Q: What surface of the target does this binder cover? The target is protein HRI1 from Sclerotiniaceae, possibly a single domain of it, and the binder is a nanobody.

Target sequence: MAEPFVSIRKYIKWGERAAEENTNTLVLTSADKHYVDIRILDPSHPPPNSTSDPQAILRLEWGFAGTAISTPAVFKDGDKSILIKPAHTQWVHEIDNKIRNPGPNDRDEGYMYPVEGTNEVLEKGAMVNPDTGKVEDYEELWEDLEVGMTEGEKNDYFVSWVLKTKDAGEVNGMVIRIGEWVQGVMRKGDDFSVIGWKWTIEEGWKRVLAIGEDFGLDSRVFGKEISVGDSIKVDSGVEWEFKSCHKHRK

Starting binder: QVQLVETGGGLVQPGGSLRLSCTASGFSIELSFMNWVRQAPGKGLEWLSGISTLFDRTRYVDSVKGRFTISRDNAKNTLYLQMNSLQPDDTAVYFCARQDNIIGQDGTVTDYWGQGTQVTVSS

Here is the predicted structure of the unmutated complex.
Amino acid sequence: MAEPFVSIRKYIKWGERAAEENTNTLVLTSADKHYVDIRILDPSHPPPNSTSDPQAILRLEWGFAGTAISTPAVFKDGDKSILIKPAHTQWVHEIDNKIRNPGPNDRDEGYMYPVEGTNEVLEKGAMVNPDTGKVEDYEELWEDLEVGMTEGEKNDYFVSWVLKTKDAGEVNGMVIRIGEWVQGVMRKGDDFSVIGWKWTIEEGWKRVLAIGEDFGLDSRVFGKEISVGDSIKVDSGVEWEFKSCHKHRK
Amino acid sequence: QVQLVETGGGLVQPGGSLRLSCTASGFSIELSFMNWVRQAPGKGLEWLSGISTLFDRTRYVDSVKGRFTISRDNAKNTLYLQMNSLQPDDTAVYFCARQDNIIGQDGTVTDYWGQGTQVTVSS
């Protein structure tokens, strides 16, 4: 089972243009390769945190979730310092605020280059640049964050899980927990919602991001002992199912 | 109750360095916009530096860029200000403050919860 990870984007650079970062971008990737990627504009301002502010959606640069499909890096025999082939990842978009009904071909891809001696990974690829409308080469620098434990997990492990909406109907959502982090996206027709929670020793679980409709999920869910297949029906009628749950030794 | 306690001030010669610490209780600095401000003798408050939530986006007033570095240690719930190349006009009482404005506008009102720590730069 692969390790889950929490990543932030340090910059994006298109072709010969200067590197830039106009968002706070956080990606949670589970052990079974589900991911939630949320990008919030105006990084010098607090993220939106209200389920009743109709203007909050204007802060969402991109919110999407799905499955990552990876081919591992290949190194020269007997020398892990010599990279033969970089890791390659495809991100299938299953829920996306910019695509009403994503299909199997709605994906992007990149080559992943670890930055030696750091917790950073350089992603290189080509995709449509939204500023120009043209396919351009790009690079993105990612940083993998240390995953902490919550108070109830001081047994040398952290917990990860994936929640998905049950039954393919008009509601499609994914929420991922990795240790002290939770974030998720949900689409209901034309309405798109995001949520983020963080655990700290001082405050416990605290909501730190909210756009759109309340998910009906809170700290009573996040620390719950669960089995795969367990489900939760929230007050709105939406039903969530745990698709995976793992304990990860630190 | 929210409490902020600044330490690390003192007397230093021009060109010297100090590291200020600010320990918080009652809230998480990881989830807060935190700032350093100072008050020189007979002067008003001057904003120096800030650090954002979760992503550690830092900002500095031009007069301290390159000399001062804001940082935090979330495990200790502690904010730091590393001050290098200190000059006599850096003499002030230094305060850490939590920004209380949900809208996030620069220059918004911050709360002061401690007594501050004196920094004196003189030969």
């Amino acid at each position: 089972m692969a390790e889950p990870f929490v990543s932030i984007r340090k910059y994006i650079k298109w072709g010969e243009r200067a590197a830039e970062e106009n968002t706070n971008t956080l990606v949670l990737t589970s052990a079974d390769k589900h991911y939630v990627d949320i990008r919030i504009l105006d990084p010098s301002h607090p993220p939106p945190n209200s389920t009743s502010d109709p203007q909050a959606i204007l802060r969402l640069e991109w919110g999407f979730a799905g499955t990552a499909i990876s081919t591992p890096a290949v190194f020269k025999d007997g020398d892990k310092s010599i990279l033969i082939k970089p890791a390659h990842t495809q991100w299938v978009h299953e829920i996306d605020n910019k695509i009403r009904n994503p299909g199997p071909n709605d994906r992007d891809e990149g080559y992943m280059y670890p930055v030696e001696g750091t917790n950073e990974v350089l992603e290189k690829g080509a995709m449509v640049n939204p500023d120009t409308g043209k396919v351009e080469d790009y690079e993105e620098l990612w940083e993998d964050l240390e995953v902490g434990m919550t108070e109830g997990e001081k047994n040398d492990y952290f917990v990860s899980w994936v929640l998905k909406t049950k039954d393919a109907g008009e509601v499609n959502g994914m929420v991922i927990r990795i240790g002290e982090w939770v974030q998720g996206v949900m689409r209901k027709g034309d309405d798109f919602s995001v949520i983020g929670w963080k655990w700290t020793i001082e405050e416990g679980w605290k909501r730190v991001l909210a756009i759109g409709e309340d998910f009906g999920l809170d700290s009573r869910v996040f620390g719950k002992e669960i089995s795969v297949g367990d489900s939760i029906k929230v007050d709105s009628g939406v039903e969530w199912e745990f698709k995976s749950c793992h304990k990860h030794r630190k | 109750q929210v409490q902020l306690v600044e330490t690390g001030g003192g007397l230093v010669q021009p060109g010297g360095s100090l590291r200020l610490s600010c320990t918080a209780s009652g809230f998480s600095i990881e989830l807060s916009f935190m700032n350093w401000v100072r008050q020189a003798p007979g002067k008003g408050l001057e904003w120096l530096s800030g650090i954002s939530t979760l992503f550690d986006r830092t900002r500095y007033v031009d007069s301290v860029k390159g000399r001062f570095t804001i940082s935090r240690d979330n495990a200790k719930n502690t904010l730091y200000l590393q001050m290098n190349s200190l000059q006599p006009d850096d003499t002030a009482v230094y305060f850490c403050a939590r920004q209380d404005n949900i809208i996030g506008q620069d220059g918004t009102v911050t709360d002061y919860w401690g007594q501050g720590t004196q920094v004196t730069v003189s030969s």

A: It covers strand residues around target N24 and K198, along with loops at target P43 to P47 and near E202. Numbering runs sequentially along each chain, without an antibody scheme. All structures and outcomes here are computed, not measured. Each design is compared with the template, meaning the best binder so far.

Q: Is the binder substitution S32Y neutral for binding?

A: No, it is predicted to be beneficial. In CDR1, serine makes no consistent contact, whereas the longer tyrosine just reaches target E203 and K206. Binder E30 also gains contact with target T200. The added reach may explain the gain, and Y32 enters the template.

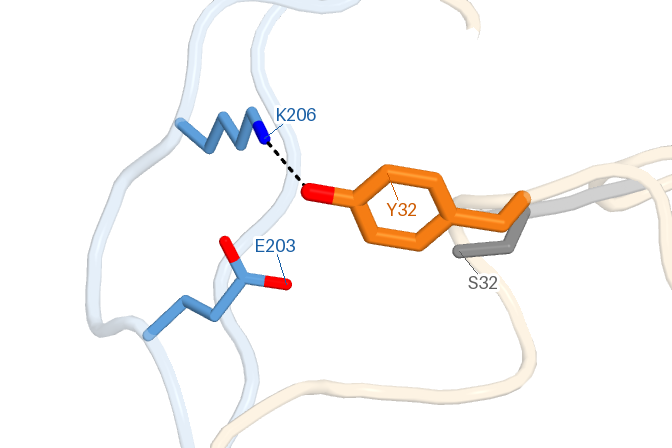
S32Y beside target E203 and K206, with the old side chain gray, the new one orange and target residues blue. Throughout, dashed lines are the polar contacts of just the one model drawn; a bond that most other predictions lack is treated as absent in the text.

Q: With F33M, would the binder hold on more firmly?

A: No, about as firmly as before in the model, so F33 stays. This CDR1 phenylalanine rests against target S44, H45 and P46. Methionine keeps the last two, while binder F55 loses target T25. A flexible hydrophobic chain can apparently stand in for the ring.

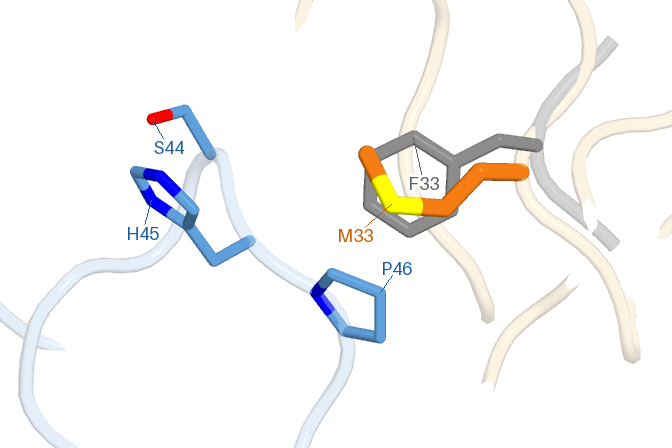
F33M with target S44, H45 and P46.

Q: Does S52I make a better or a worse binder?

A: A worse one, by prediction. The CDR2 serine only grazes target P43. Isoleucine sits against target S44, but binder F55 loses target T25. Branched bulk may fit poorly beside this loop.

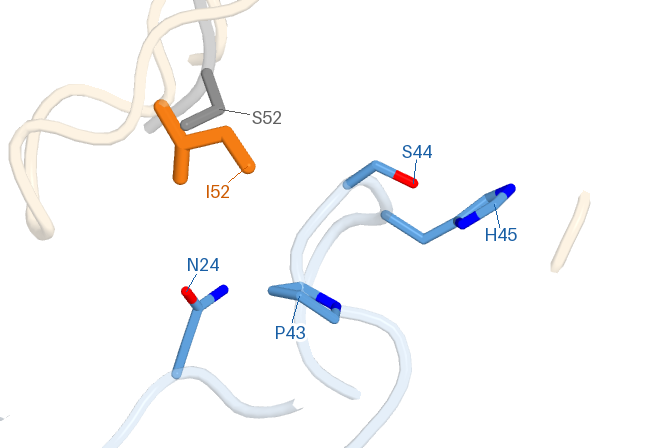
S52I with target N24, P43, S44 and H45.

Q: Is T53N a neutral change?

A: No, it is computed to help, and N53 joins the template. Both side chains merely brush target P47 from CDR2, so the local contact does not explain the gain. The effect may be indirect: binder L31 now meets target E203, and binder Y32 hydrogen-bonds to that same glutamate.

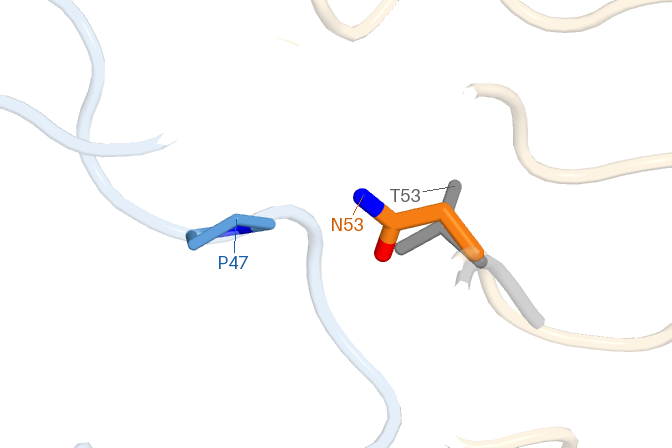
T53N beside target P47.

Q: Would F33W give a firmer hold?

A: No, the predicted hold is weaker. Tryptophan keeps target S44 and H45 but gives up P46, and binder E30 loses target T200. The double ring may be too large to seat as phenylalanine does.

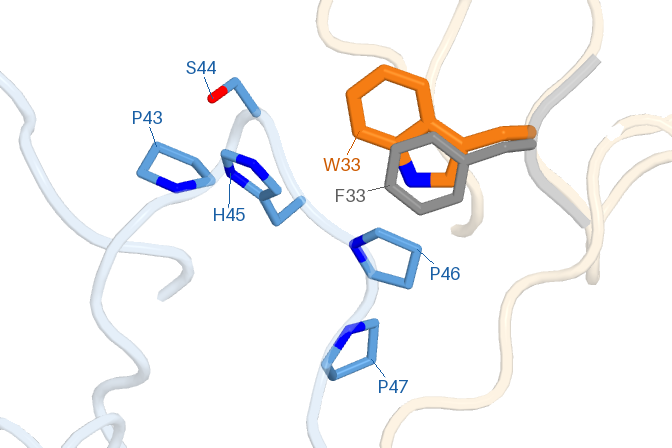
F33W along target P43 to P47.

Q: Is the binder better or worse with F33H?

A: Worse, in the model. Histidine retains target P46 and hydrogen-bonds to the backbone of target S44, but no longer lies snugly against S44 and H45. A polar bond seems a poor trade for that broader contact.

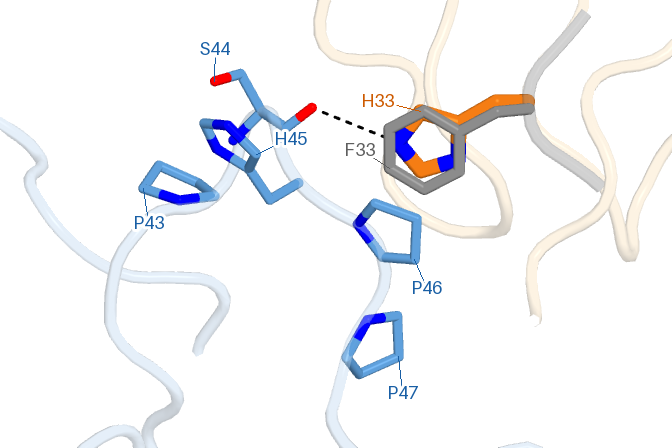
F33H along target P43 to P47.

Q: Does R57S leave binding unchanged?

A: No, it is predicted to be highly detrimental. From CDR2, arginine hydrogen-bonds to target N24 and the backbone of T23 while leaning on P43. The serine design cannot be placed reliably, so its contacts are unknown, but serine is probably too short to bridge those partners.

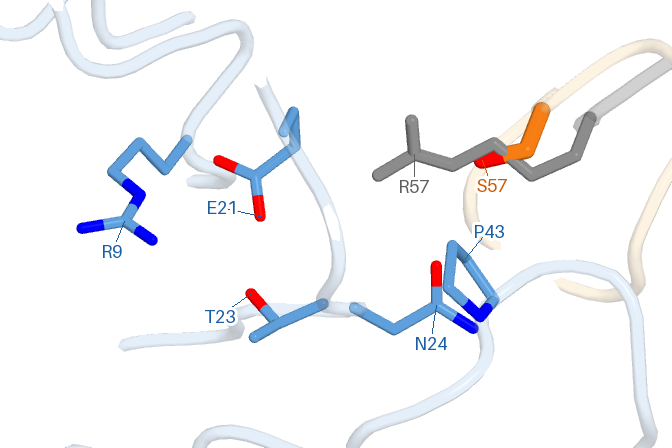
R57S with target R9, E21, T23, N24 and P43.

Q: Would the binder grip more tightly with E30T?

A: No, the computed grip is much looser. The CDR1 glutamate forms a salt bridge with target K198 and lies against T200. Short, uncharged threonine only skims T200. Binder S28 also loses a hydrogen bond to target T200, though it gains contact with E202. The missing charge pair is the likeliest cause.

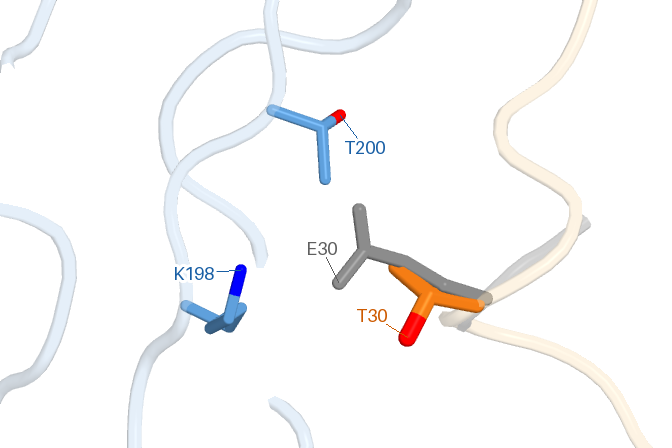
E30T with target K198 and T200.

Q: Does S52W improve the binder or worsen it?

A: It is predicted to worsen it greatly. Tryptophan trades serine's faint contact with target P43 for a fuller one with P47, and binder R59 picks up target S44 and a hydrogen bond to H45. However, binder F33 loses target S44, and binder L54 loses target K198 and V208. As with isoleucine, bulk here appears to unsettle neighbouring contacts.

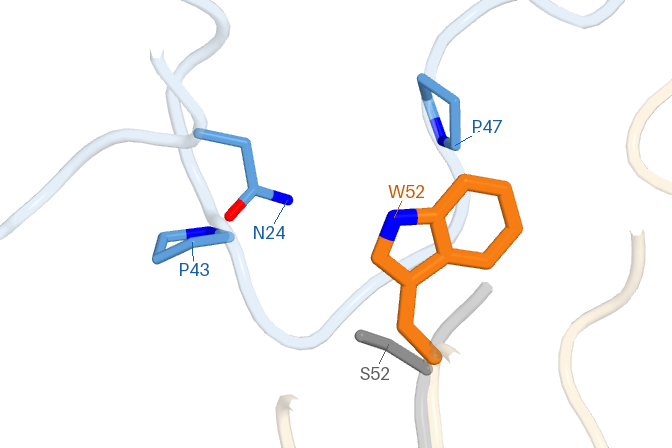
S52W with target N24, P43 and P47.

Q: Is F33R neutral as far as binding goes?

A: No, it is very harmful in the model. No dependable arrangement emerges to compare with the ring's contacts at target S44, H45 and P46. A charged side chain plausibly suits this proline-rich loop poorly.

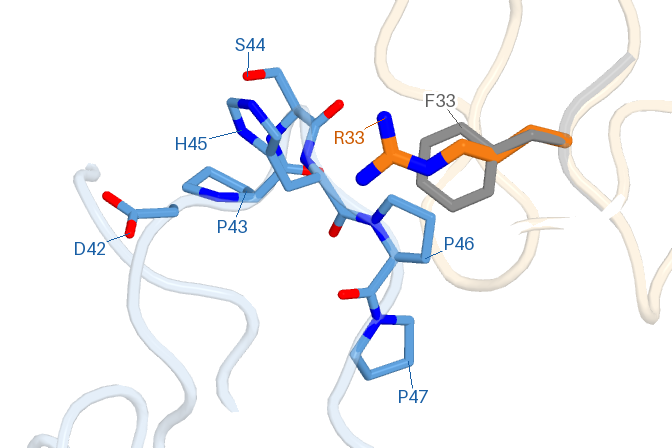
F33R laid onto the template's pose, with target D42 to P47.

Q: With F55Y, would the hold be firmer?

A: No, it is expected to be less firm. The CDR2 phenylalanine nestles against target I8, N24, T25 and L26, and tyrosine drops T25. Binder E30 also loses target T200 and comes near the like-charged target E180. The added hydroxyl may fit this partly hydrophobic patch badly and shift the binder.

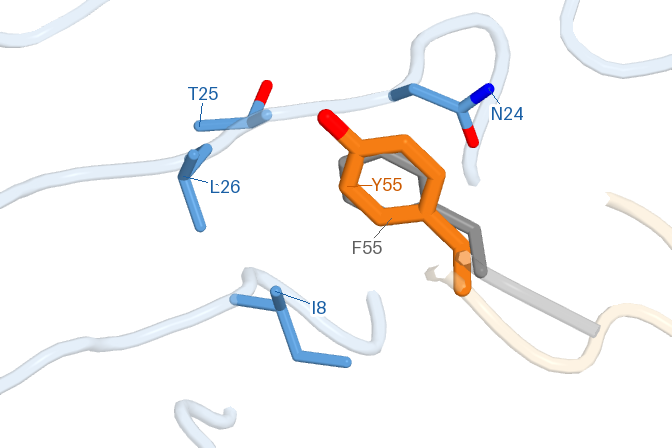
F55Y with target I8, N24, T25 and L26.

Q: Does S28K yield a better or a worse binder?

A: A much worse one, by prediction. The CDR1 serine touches and hydrogen-bonds to target T200, while its backbone bonds to target E203. How the lysine design would sit is uncertain, but its long chain may prevent such a close approach.

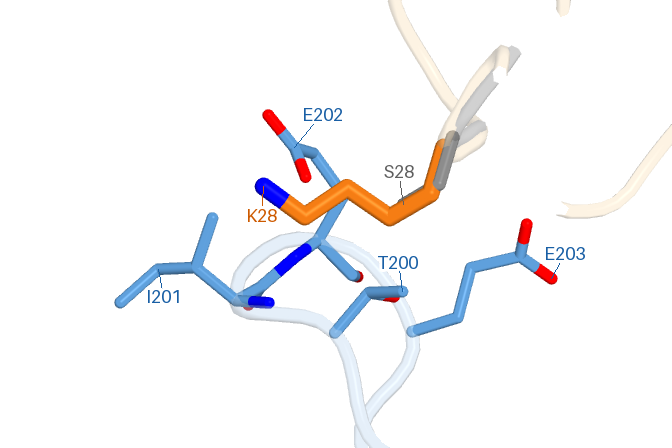
S28K laid onto the template's pose, with target T200 to E203.

Q: Is I102N a neutral substitution?

A: No, it is predicted to be beneficial, and N102 is carried forward. Neither side chain at this CDR3 position contacts the target consistently, and binder Y32 even loses its hydrogen bond to target E203. The contacts do not explain this gain.

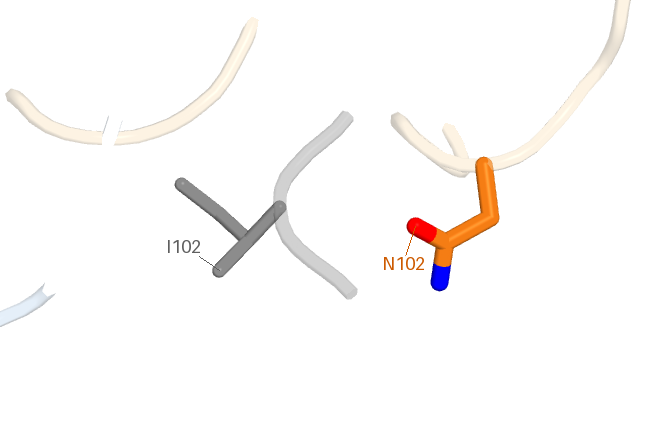
I102N, with the previous binder laid onto the new pose and no target residue near enough to draw.

Q: Would L31P hold the target more firmly?

A: No, far less firmly in the model. The CDR1 leucine lies among target K198, T200, E203 and K206, probably against their carbon portions. The proline design has no trustworthy placement. Proline's shorter reach and constrained backbone could both spoil the fit.

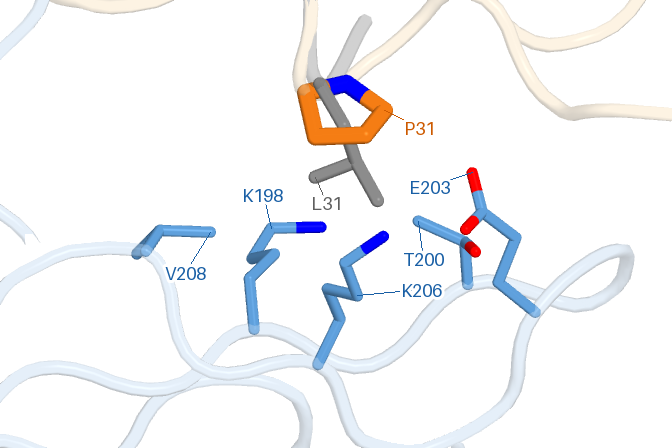
L31P laid onto the template's pose, with target K198, T200, E203, K206 and V208.

Q: And is L31F better or worse?

A: It is predicted to be much worse. Again the placement is too uncertain to say what replaces leucine's contacts. Since phenylalanine is also hydrophobic, the two substitutions suggest that leucine's size and shape matter here.

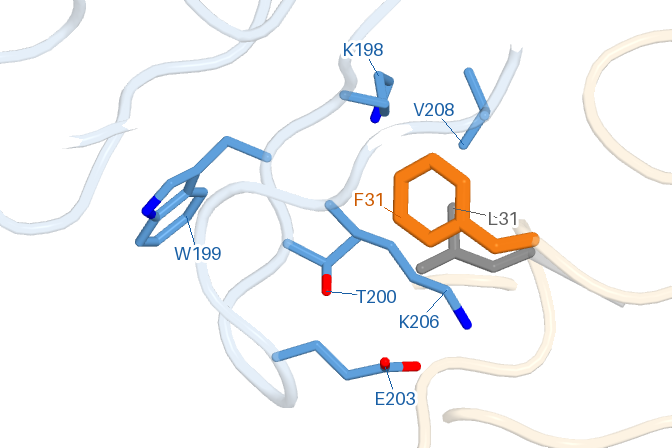
L31F with target K198, W199, T200, E203, K206 and V208.

Q: Is F33T neutral for binding?

A: No, it is computed to be detrimental. Where the ring covers target S44, H45 and P46, threonine hardly reaches P46, and binder E30 loses target T200. Threonine seems too small to span the loop.

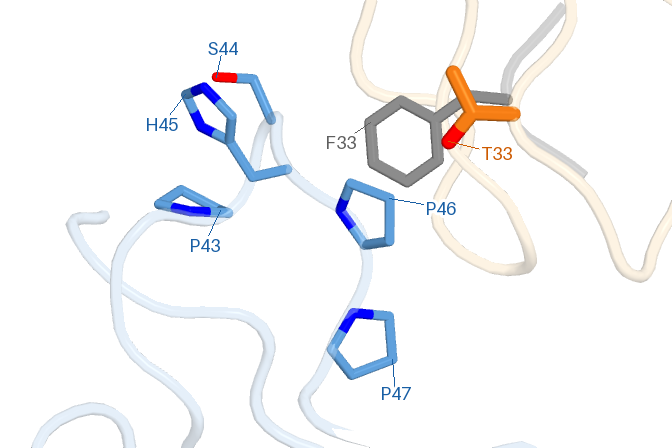
F33T along target P43 to P47.

Q: Would N53I tighten the hold?

A: No, it loosens the predicted hold. Isoleucine exchanges asparagine's light touch on target P47 for closer contact with P46, while binder L31 loses target E203. Isoleucine and threonine both branch next to the backbone and both rank below asparagine, so that shape may be unfavourable here.

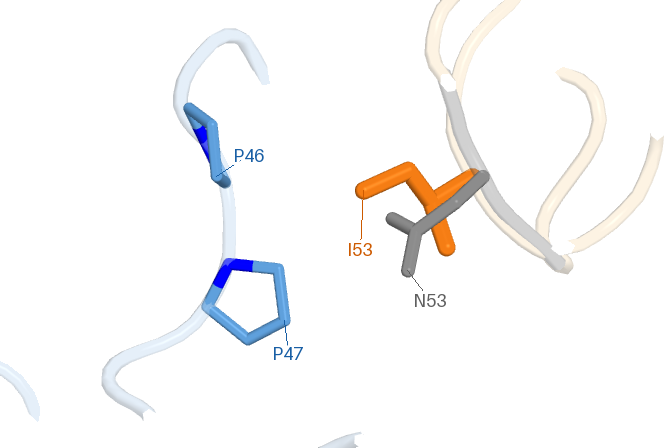
N53I with target P46 and P47.

Q: Which design ranks best overall?

A: The one carrying S32Y, T53N and I102N. It is predicted to bind far better than the start, and its interface is modelled with confidence. In it, binder Y32 hydrogen-bonds to target K206, and the backbone of binder G26 bonds to target E202.

Final binder: QVQLVETGGGLVQPGGSLRLSCTASGFSIELYFMNWVRQAPGKGLEWLSGISNLFDRTRYVDSVKGRFTISRDNAKNTLYLQMNSLQPDDTAVYFCARQDNNIGQDGTVTDYWGQGTQVTVSS

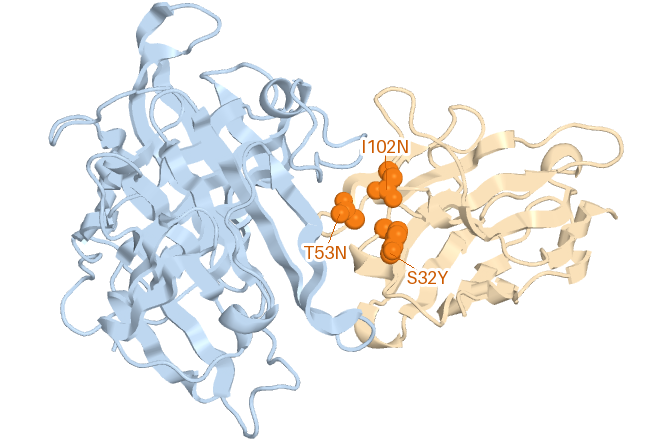
The whole final complex, with the target pale blue, the binder pale orange and the side chains from S32Y, T53N and I102N as orange spheres.

Q: What does this target want from a binder?

A: The predictions favour an interface carried by CDR1 and CDR2. In CDR1, that means a small hydrogen-bonding S28 at target T200, an acidic E30 opposite target K198, leucine at binder position 31, and Y32 reaching target K206. Binder position 33 suits a medium-to-large hydrophobic side chain, phenylalanine or methionine, against target H45 and P46.

In CDR2, they favour an unhydroxylated F55 ring at target I8 and L26, and a long R57 donating hydrogen bonds to target T23 and N24. Binder L54 rests on target W181, K198 and V208, though no design varies it. Asparagine is preferred at binder positions 53 and 102, for less evident reasons.

On the binder, the predictions argue against bulk at 52, lysine at 28, proline or phenylalanine at 31, small, polar, charged or oversized residues at 33, and replacing the charged E30 or R57 with short neutral side chains.